The binder covered one face of a helix in a tetratricopeptide repeat protein from Triparma laevis, a surface of small and nonpolar residues with charged side chains toward either end. All structures and binding effects described here were computed, and none was measured.

Target sequence: MPPVVEKKARGKKKQKKMKKNDPKKLEILDACAALGAACKMVRDWDDVDVVTLGMLSSLGRSLRGNGEYEEATKVHERCLAGRMKVLREDHEDRLATLNNLGVVYDDLNNYEKALELNNIAIVYKCLKNYGKAEELYERALEGYEGPLGKDNKKTKDCAFNFKHCLKATGNEERLVALTTAYPWLNDDK

Starting minibinder, 63 residues: MNPVYRAALEKAIRIIEKYGMTPREVMEEIQEAAEEDLPEFADEFSDDPVDEHVAAIEEIMAE

Modelled complex:
Amino acid sequence: MPPVVEKKARGKKKQKKMKKNDPKKLEILDACAALGAACKMVRDWDDVDVVTLGMLSSLGRSLRGNGEYEEATKVHERCLAGRMKVLREDHEDRLATLNNLGVVYDDLNNYEKALELNNIAIVYKCLKNYGKAEELYERALEGYEGPLGKDNKKTKDCAFNFKHCLKATGNEERLVALTTAYPWLNDDK
Amino acid sequence: MNPVYRAALEKAIRIIEKYGMTPREVMEEIQEAAEEDLPEFADEFSDDPVDEHVAAIEEIMAE
Repeated sequence: MPPVVEKKARGKKKQKKMKKNDPKKLEILDACAALGAACKMVRDWDDVDVVTLGMLSSLGRSLRGNGEYEEATKVHERCLAGRMKVLREDHEDRLATLNNLGVVYDDLNNYEKALELNNIAIVYKCLKNYGKAEELYERALEGYEGPLGKDNKKTKDCAFNFKHCLKATGNEERLVALTTAYPWLNDDK
Repeated sequence: MNPVYRAALEKAIRIIEKYGMTPREVMEEIQEAAEEDLPEFADEFSDDPVDEHVAAIEEIMAE
């Protein structure tokens, strides 16, 4: 790598503004160039490269599986934009990207609603209003099950708190229904 | 994280460690250097990208 390149670039301006005896400034310029070039390459790299678009599709599905819905949305939107440039409207990969995006939008909406309900339920539980808390935990649990599944930590925590409230109100019929759907709750008796 | 992007951030991290700087401080100096000396990269270091780079550096350093 040539410092000569920097000396040759002197034709663009006289004497370099940068002080030759300032090694920190030289290191800053090197980091600036490396990071700037990396950013331009990553941005341009994603436009139309079929392999990169396939990797983005896989990443988006993985992010959704981990509950990272905002990130999954961004990744699938980028994948869709690239596929729209190179694939016909009826191409199976382009249609699959639209489907993935629709699923993530639905998951994000249901997750946000469930999160809001769960947070309110926690407040009512802390106030010992177990009746109101159990109503909200039930709705939150239903909203979590689709996007996250029954084995996810948020779903399991919600189910555990729902059980607590049902025990406090003496609602044995719904307690049996809950522990039937979530059998691990019986192991914690 | 893209591995080329990560490798470039690691150059900034070495400067942080060598000179006792914060991630914000090194990125502000890089932003200034882009504006003054490397204008072909200025768009990659406007305020929002700088915030993203700072967050990425902090994430790597927390590993």

Each variant was made from the running best, initially the starting design, and compared with it. Substitutions always refer to the binder.

Variant 1 combined A8G and E29D. In helix 1, A8 had rested against target A34 and L35; in helix 2, E29 had formed a salt bridge with target K24 and touched I28. The pair was predicted to leave complex formation about the same and was not kept. G8 only grazed its neighbours, and D29 retained target I28 without the bridge, suggesting that neither the methyl group nor that bridge was essential.

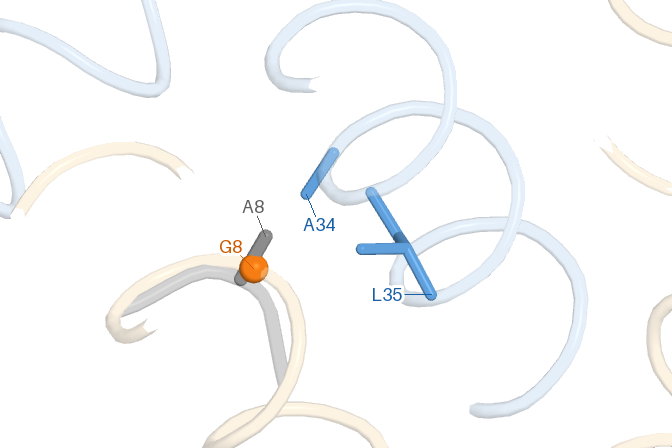
A8G beside target A34 and L35, with the old side chain in gray, the new residue in orange and target residues in blue. Here and below, any dashes link polar atoms that lie close in one sampled model; the discussion ignores those that don't recur across predictions.

Variant 2 carried D37E and L38F. D37 in helix 2 had paired with target K25 and touched L29, while loop residue L38 had covered target L29, C32 and A33. Under these substitutions, predicted binding was essentially unaffected, and the running best stood. E37 lost the salt bridge and F38 additionally reached target M55, so a loss and a gain may have cancelled.

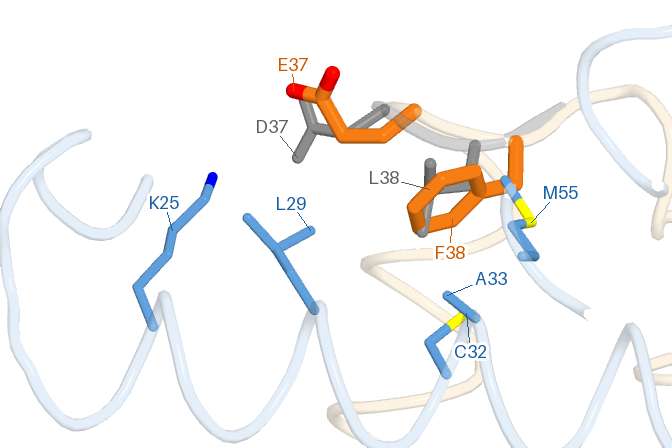
D37E and L38F with target K25, L29, C32, A33 and M55.

Variant 3 introduced I30V in helix 2, where isoleucine had met target I28 and C32, and H53Y in helix 4, where histidine had met target L35. The computed verdict was an equivalent binder, which was not adopted. V30 preserved both contacts, and Y53 added target P3 and C39. Binder E44 lost its contact with that cysteine, so packing may simply have been redistributed.

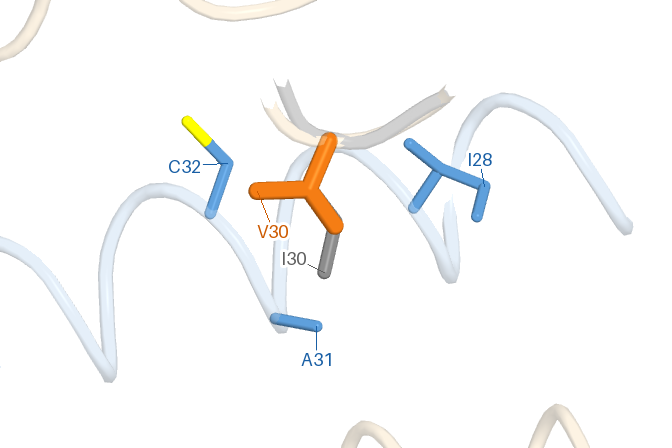
I30V near target I28, A31 and C32.

Variant 4 paired I15H with M21D. I15 in helix 1 had lain against target E27 and I28, and loop residue M21 against target K24. The changes appeared inconsequential for modelled binding and were set aside. H15 touched target K24 and I28, and D21 formed a salt bridge with that lysine. Exposed ion pairs often barely repay the cost of shedding water, which may have applied here.

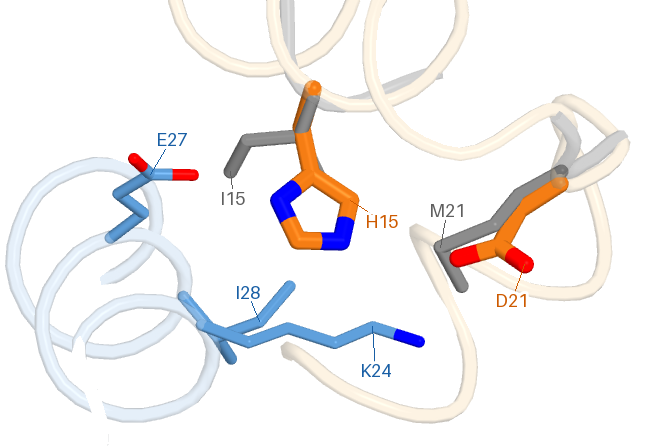
I15H and M21D with target K24, E27 and I28.

Variant 5 placed K11N and Y19F in helix 1. K11 had bridged to target D30 and lain across A31 and A34; Y19 had touched target K24 and hydrogen-bonded to E27. Our model suggested that the pair hindered recognition of the target, and it was dropped. N11 only brushed target A34 and L59, while F19 kept its packing without the hydrogen bond. Losing either polar interaction, or the lysine's packing, could have been responsible.

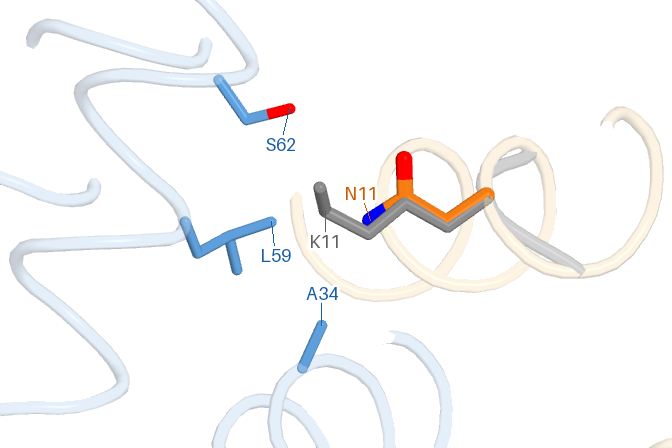
K11N near target A34, L59 and S62.

Variant 6 replaced the same tyrosine through Y19E and added F45V at a loop position that had covered target C32, L35 and G36. Complex formation was predicted to be little changed, and the starting design remained the running best. E19 sat near the like-charged target E27, and V45 retained only target L35. These contacts did not explain the tolerance, but it hinted that K11N had been the costlier change in variant 5.

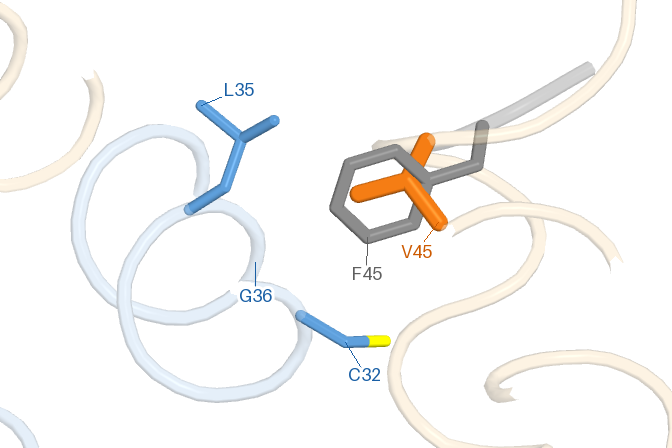
F45V beside target C32, L35 and G36.

Variant 7 made E40Q and E44D in helix 3. E40 had made a backbone hydrogen bond with target K40; E44 had lain along target G36, C39 and K40 and bridged to R43. Under these substitutions, predicted binding was better, and the variant became the running best. Q40 lightly touched target K40, D49 and V51, while D44 kept target C39 and the R43 bridge. Removing a negative charge near target D49 may have helped, as may bridging with a less flexible side chain.

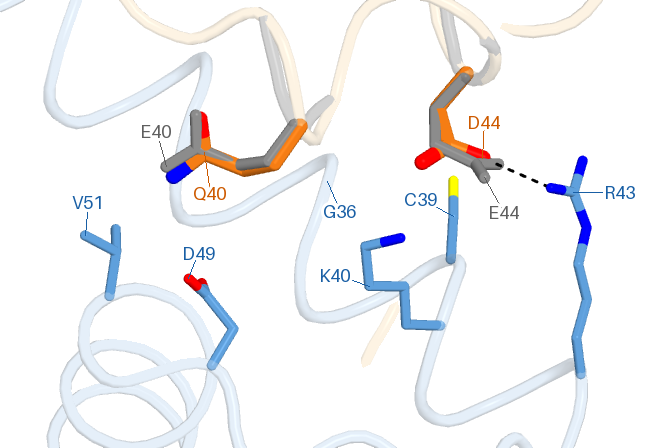
E40Q and E44D with target C39, K40, R43, D49 and V51.

Variant 8 combined A8M, at the alanine facing target A34 and L35, with A33G in helix 2, where alanine had skimmed target K25, I28 and L29. The computed verdict was a severely impaired binder, and it was discarded. No reliable bound arrangement emerged, so new contacts could not be assigned. Methionine may have been too large for the space, and glycine may have destabilized helix 2.

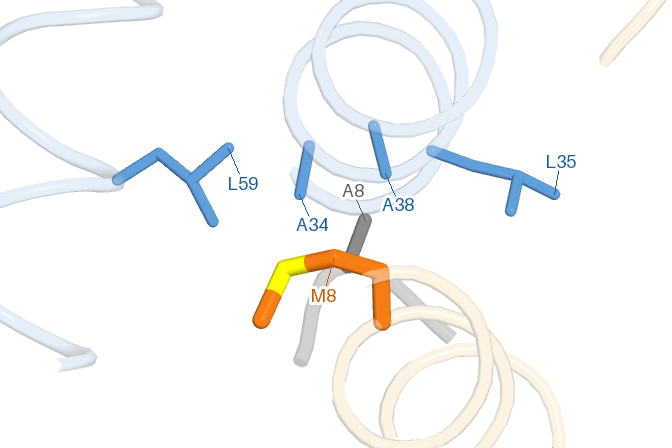
A8M with target A34, L35, A38 and L59.

Variant 9 carried V4E and D44A. V4 in helix 1 had nestled among target A38, M41, E71 and V75, and D44 had engaged target C39 and R43. The pair appeared detrimental to modelled binding and was not retained. The binder shifted, with E4 keeping only target M41 and A44 only target C39. Both a charge in a largely nonpolar site and the missing salt bridge were plausible causes.

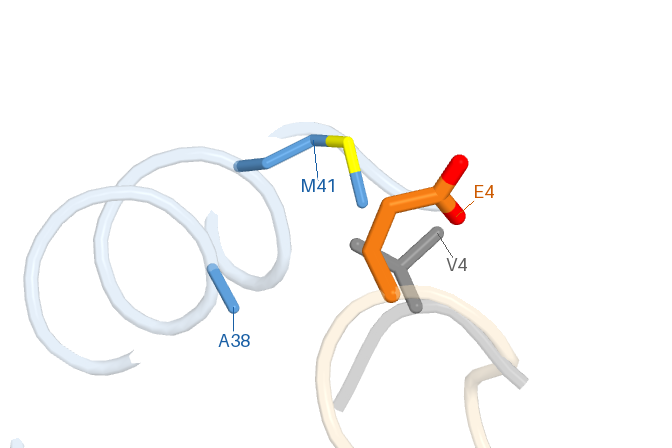
V4E beside target A38 and M41.

Variant 10 introduced A8E and K18R in helix 1, where A8 had contacted target A34 and L35 and K18 had paired with target E27. Our model suggested that recognition was greatly hindered, so the running best stood. R18 preserved the salt bridge, and E8 reached target A38 as well as the alanine's partners. Burying a carboxylate against these nonpolar residues seemed the likelier liability, although it was not tested alone.

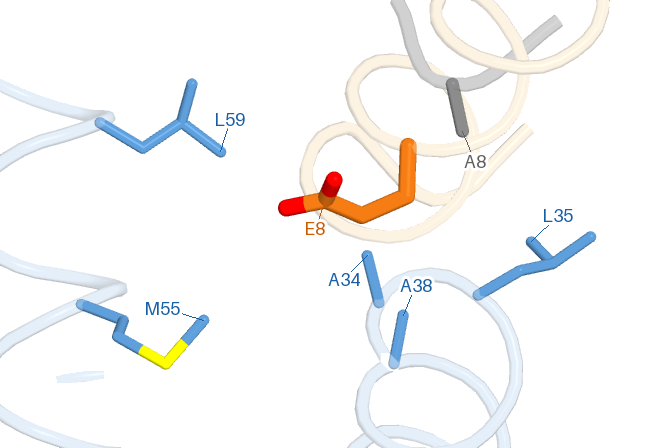
A8E among target A34, L35, A38, M55 and L59.

Variant 11 altered helix 3 with Q40F and F41Y. Q40 had made only glancing contacts, whereas F41 had lain over target A33, G36, K40 and V51. The substitutions were predicted to disfavor complex formation and were rejected. F40 leaned on target K40 and D49, and Y41 exchanged target V51 for a hydrogen bond to T52. That bond perhaps failed to repay burial of the hydroxyl, and binder E35 also lost a salt bridge to target R10.

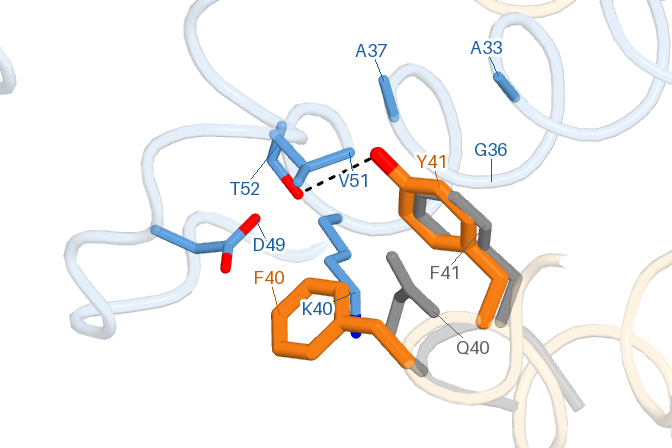
Q40F and F41Y with target A33, G36, K40, D49, V51 and T52.

Variant 12 joined V4Q, at the valine facing target A38, M41, E71 and V75, with F45Y, at the ring covering target C32, L35 and G36. Under this pair, predicted binding was far worse, and neither was kept. The binder moved, Q4 scarcely reached target A38, and Y45 hydrogen-bonded to the backbone of target G36 and touched M55. Polar groups at two nonpolar contacts may have disturbed the fit.

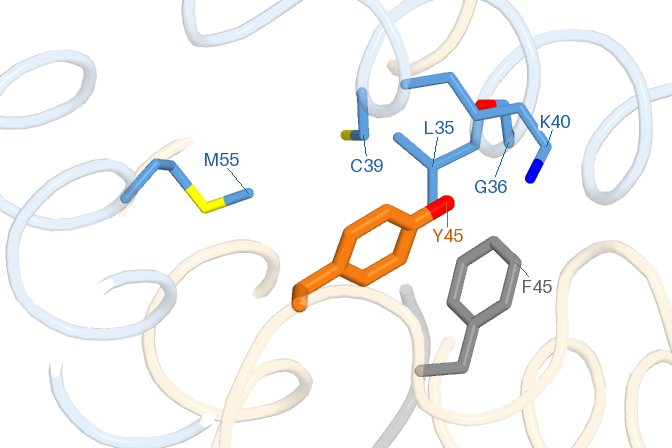
F45Y near target L35, G36, C39, K40 and M55.

Variant 13 comprised L9R in helix 1 and E32N in helix 2. L9 had rested on target L35, and E32 had just reached target K14. The computed verdict was an improved binder, which became the running best. R9 and N32 made only marginal contact with target L35 and K13, respectively, but binder Y5 gained target A38 and V42, and binder E36 gained target K14. The substituted residues' own contacts did not explain the result, which may have reflected a subtle resettling.

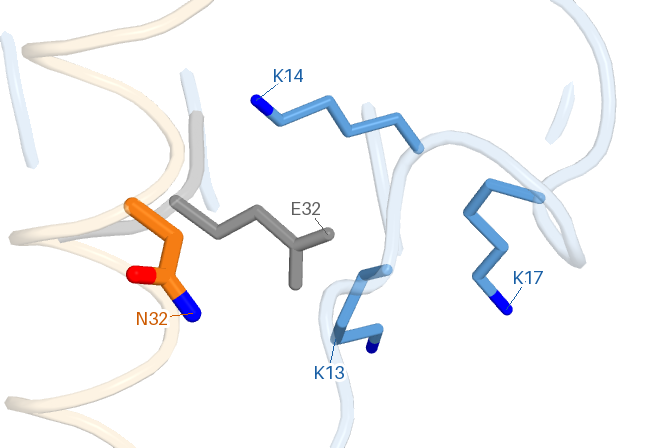
E32N near target K13, K14 and K17.

Variant 14 carried V4I and D37N. V4 had contacted target A38, M41 and E71, and D37 had bridged to target K25 and touched L29. The pair appeared detrimental to predicted binding and was left behind. I4 traded target E71 for V42 and V75, while N37 kept only target L29. Because E37 had lost the same bridge without a net penalty, the cause may instead have been the missing negative charge or the added bulk at position 4.

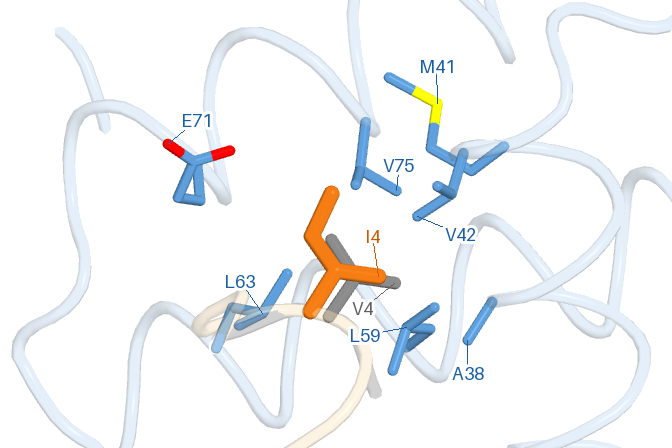
V4I among target A38, M41, V42, E71 and V75.

Variant 15 combined the reversion R9L, where arginine had grazed target L35, with D37Y, at the aspartate paired with target K25. Our model suggested poorer recognition of the target, and the running best was unchanged. L9 again rested on target L35; Y37 touched target M18, K25 and L29 and hydrogen-bonded to the lysine. The added packing apparently did not make up for removing the acid, the arginine or both.

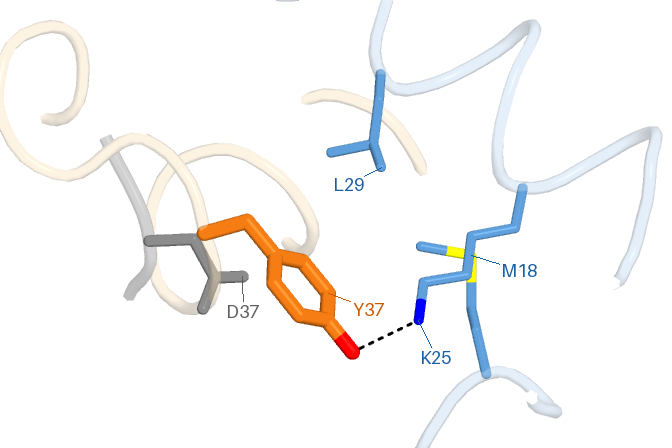
D37Y with target M18, K25 and L29.

Variant 16 made A8L, opposite target A34 and L35, and E28Y in helix 2, where glutamate had brushed target R10. These were predicted to disfavor complex formation strongly and were not adopted. L8 touched only target L35, Y28 found no stable partner, and binder V4, E29 and I30 lost contacts. Leucine plausibly wedged the helices apart, consistent with the other enlargements of A8.

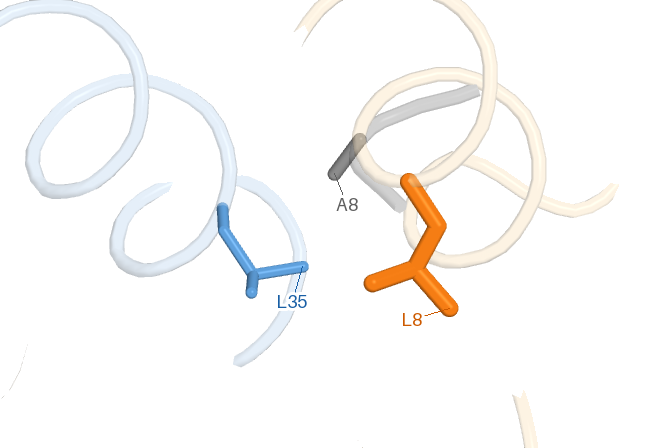
A8L beside target L35.

Variant 17 paired E28R, at the glutamate near target R10, with F41I, at the ring spanning target A33, G36, K40 and V51. Under these substitutions, computed binding was worse, and they were not kept. R28 made no lasting target contact, and I41 met target C32, G36 and M55. A branched side chain may have matched this shallow surface less well than a flat ring, though the charge reversal near a target arginine could also have contributed.

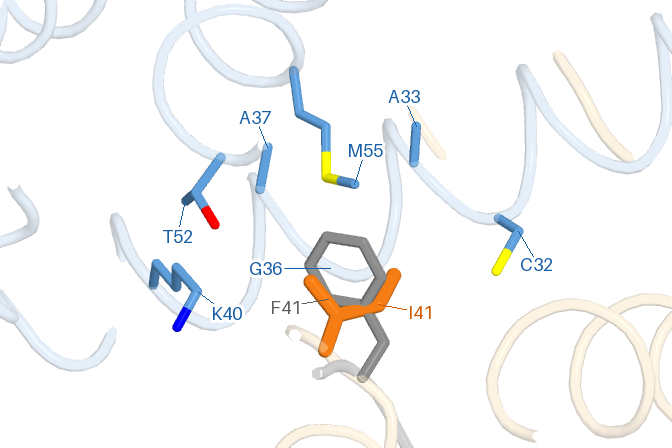
F41I with target C32, A33, G36, K40 and M55.

The best design overall was variant 13, which carried L9R, E32N, E40Q and E44D. It was predicted to bind far better than the starting design, with a confidently modelled interface.

Final sequence: MNPVYRAAREKAIRIIEKYGMTPREVMEEIQNAAEEDLPQFADDFSDDPVDEHVAAIEEIMAE

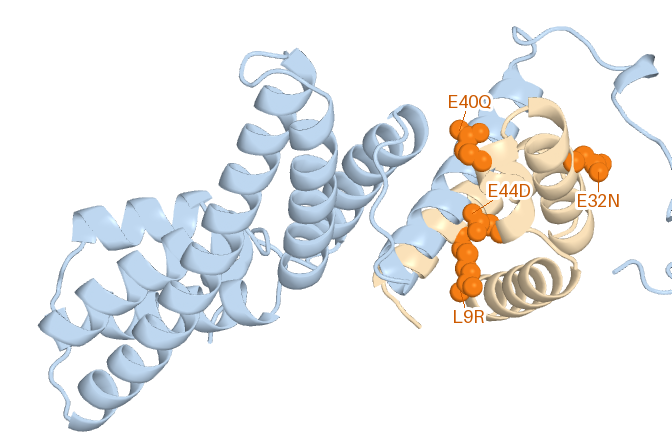
The final complex, with the target in pale blue, the binder in pale orange and side chains differing from the start as orange spheres.

The predictions favored a close-fitting nonpolar centre bordered by complementary charges, although paired substitutions left each position's role an inference. In the centre, they favored valine at binder position 4 against target A38 and M41, a very small residue at 8 against target A34 and L35, and phenylalanine at 41 over target G36. Binder positions 30, 38 and 45 covered the surface around target C32 and accepted other nonpolar side chains. At the border, the preferred design placed lysine at 11 opposite target D30, an acid at 37 near target K25 and aspartate at 44 opposite target R43, with arginine at 9 and neutral amides at 32 and 40. The predictions argued against enlarging position 8 above all, and also against polar or larger residues at 4, hydroxyls on the rings at 41 and 45, and removal of the charges at 11, 37 and 44.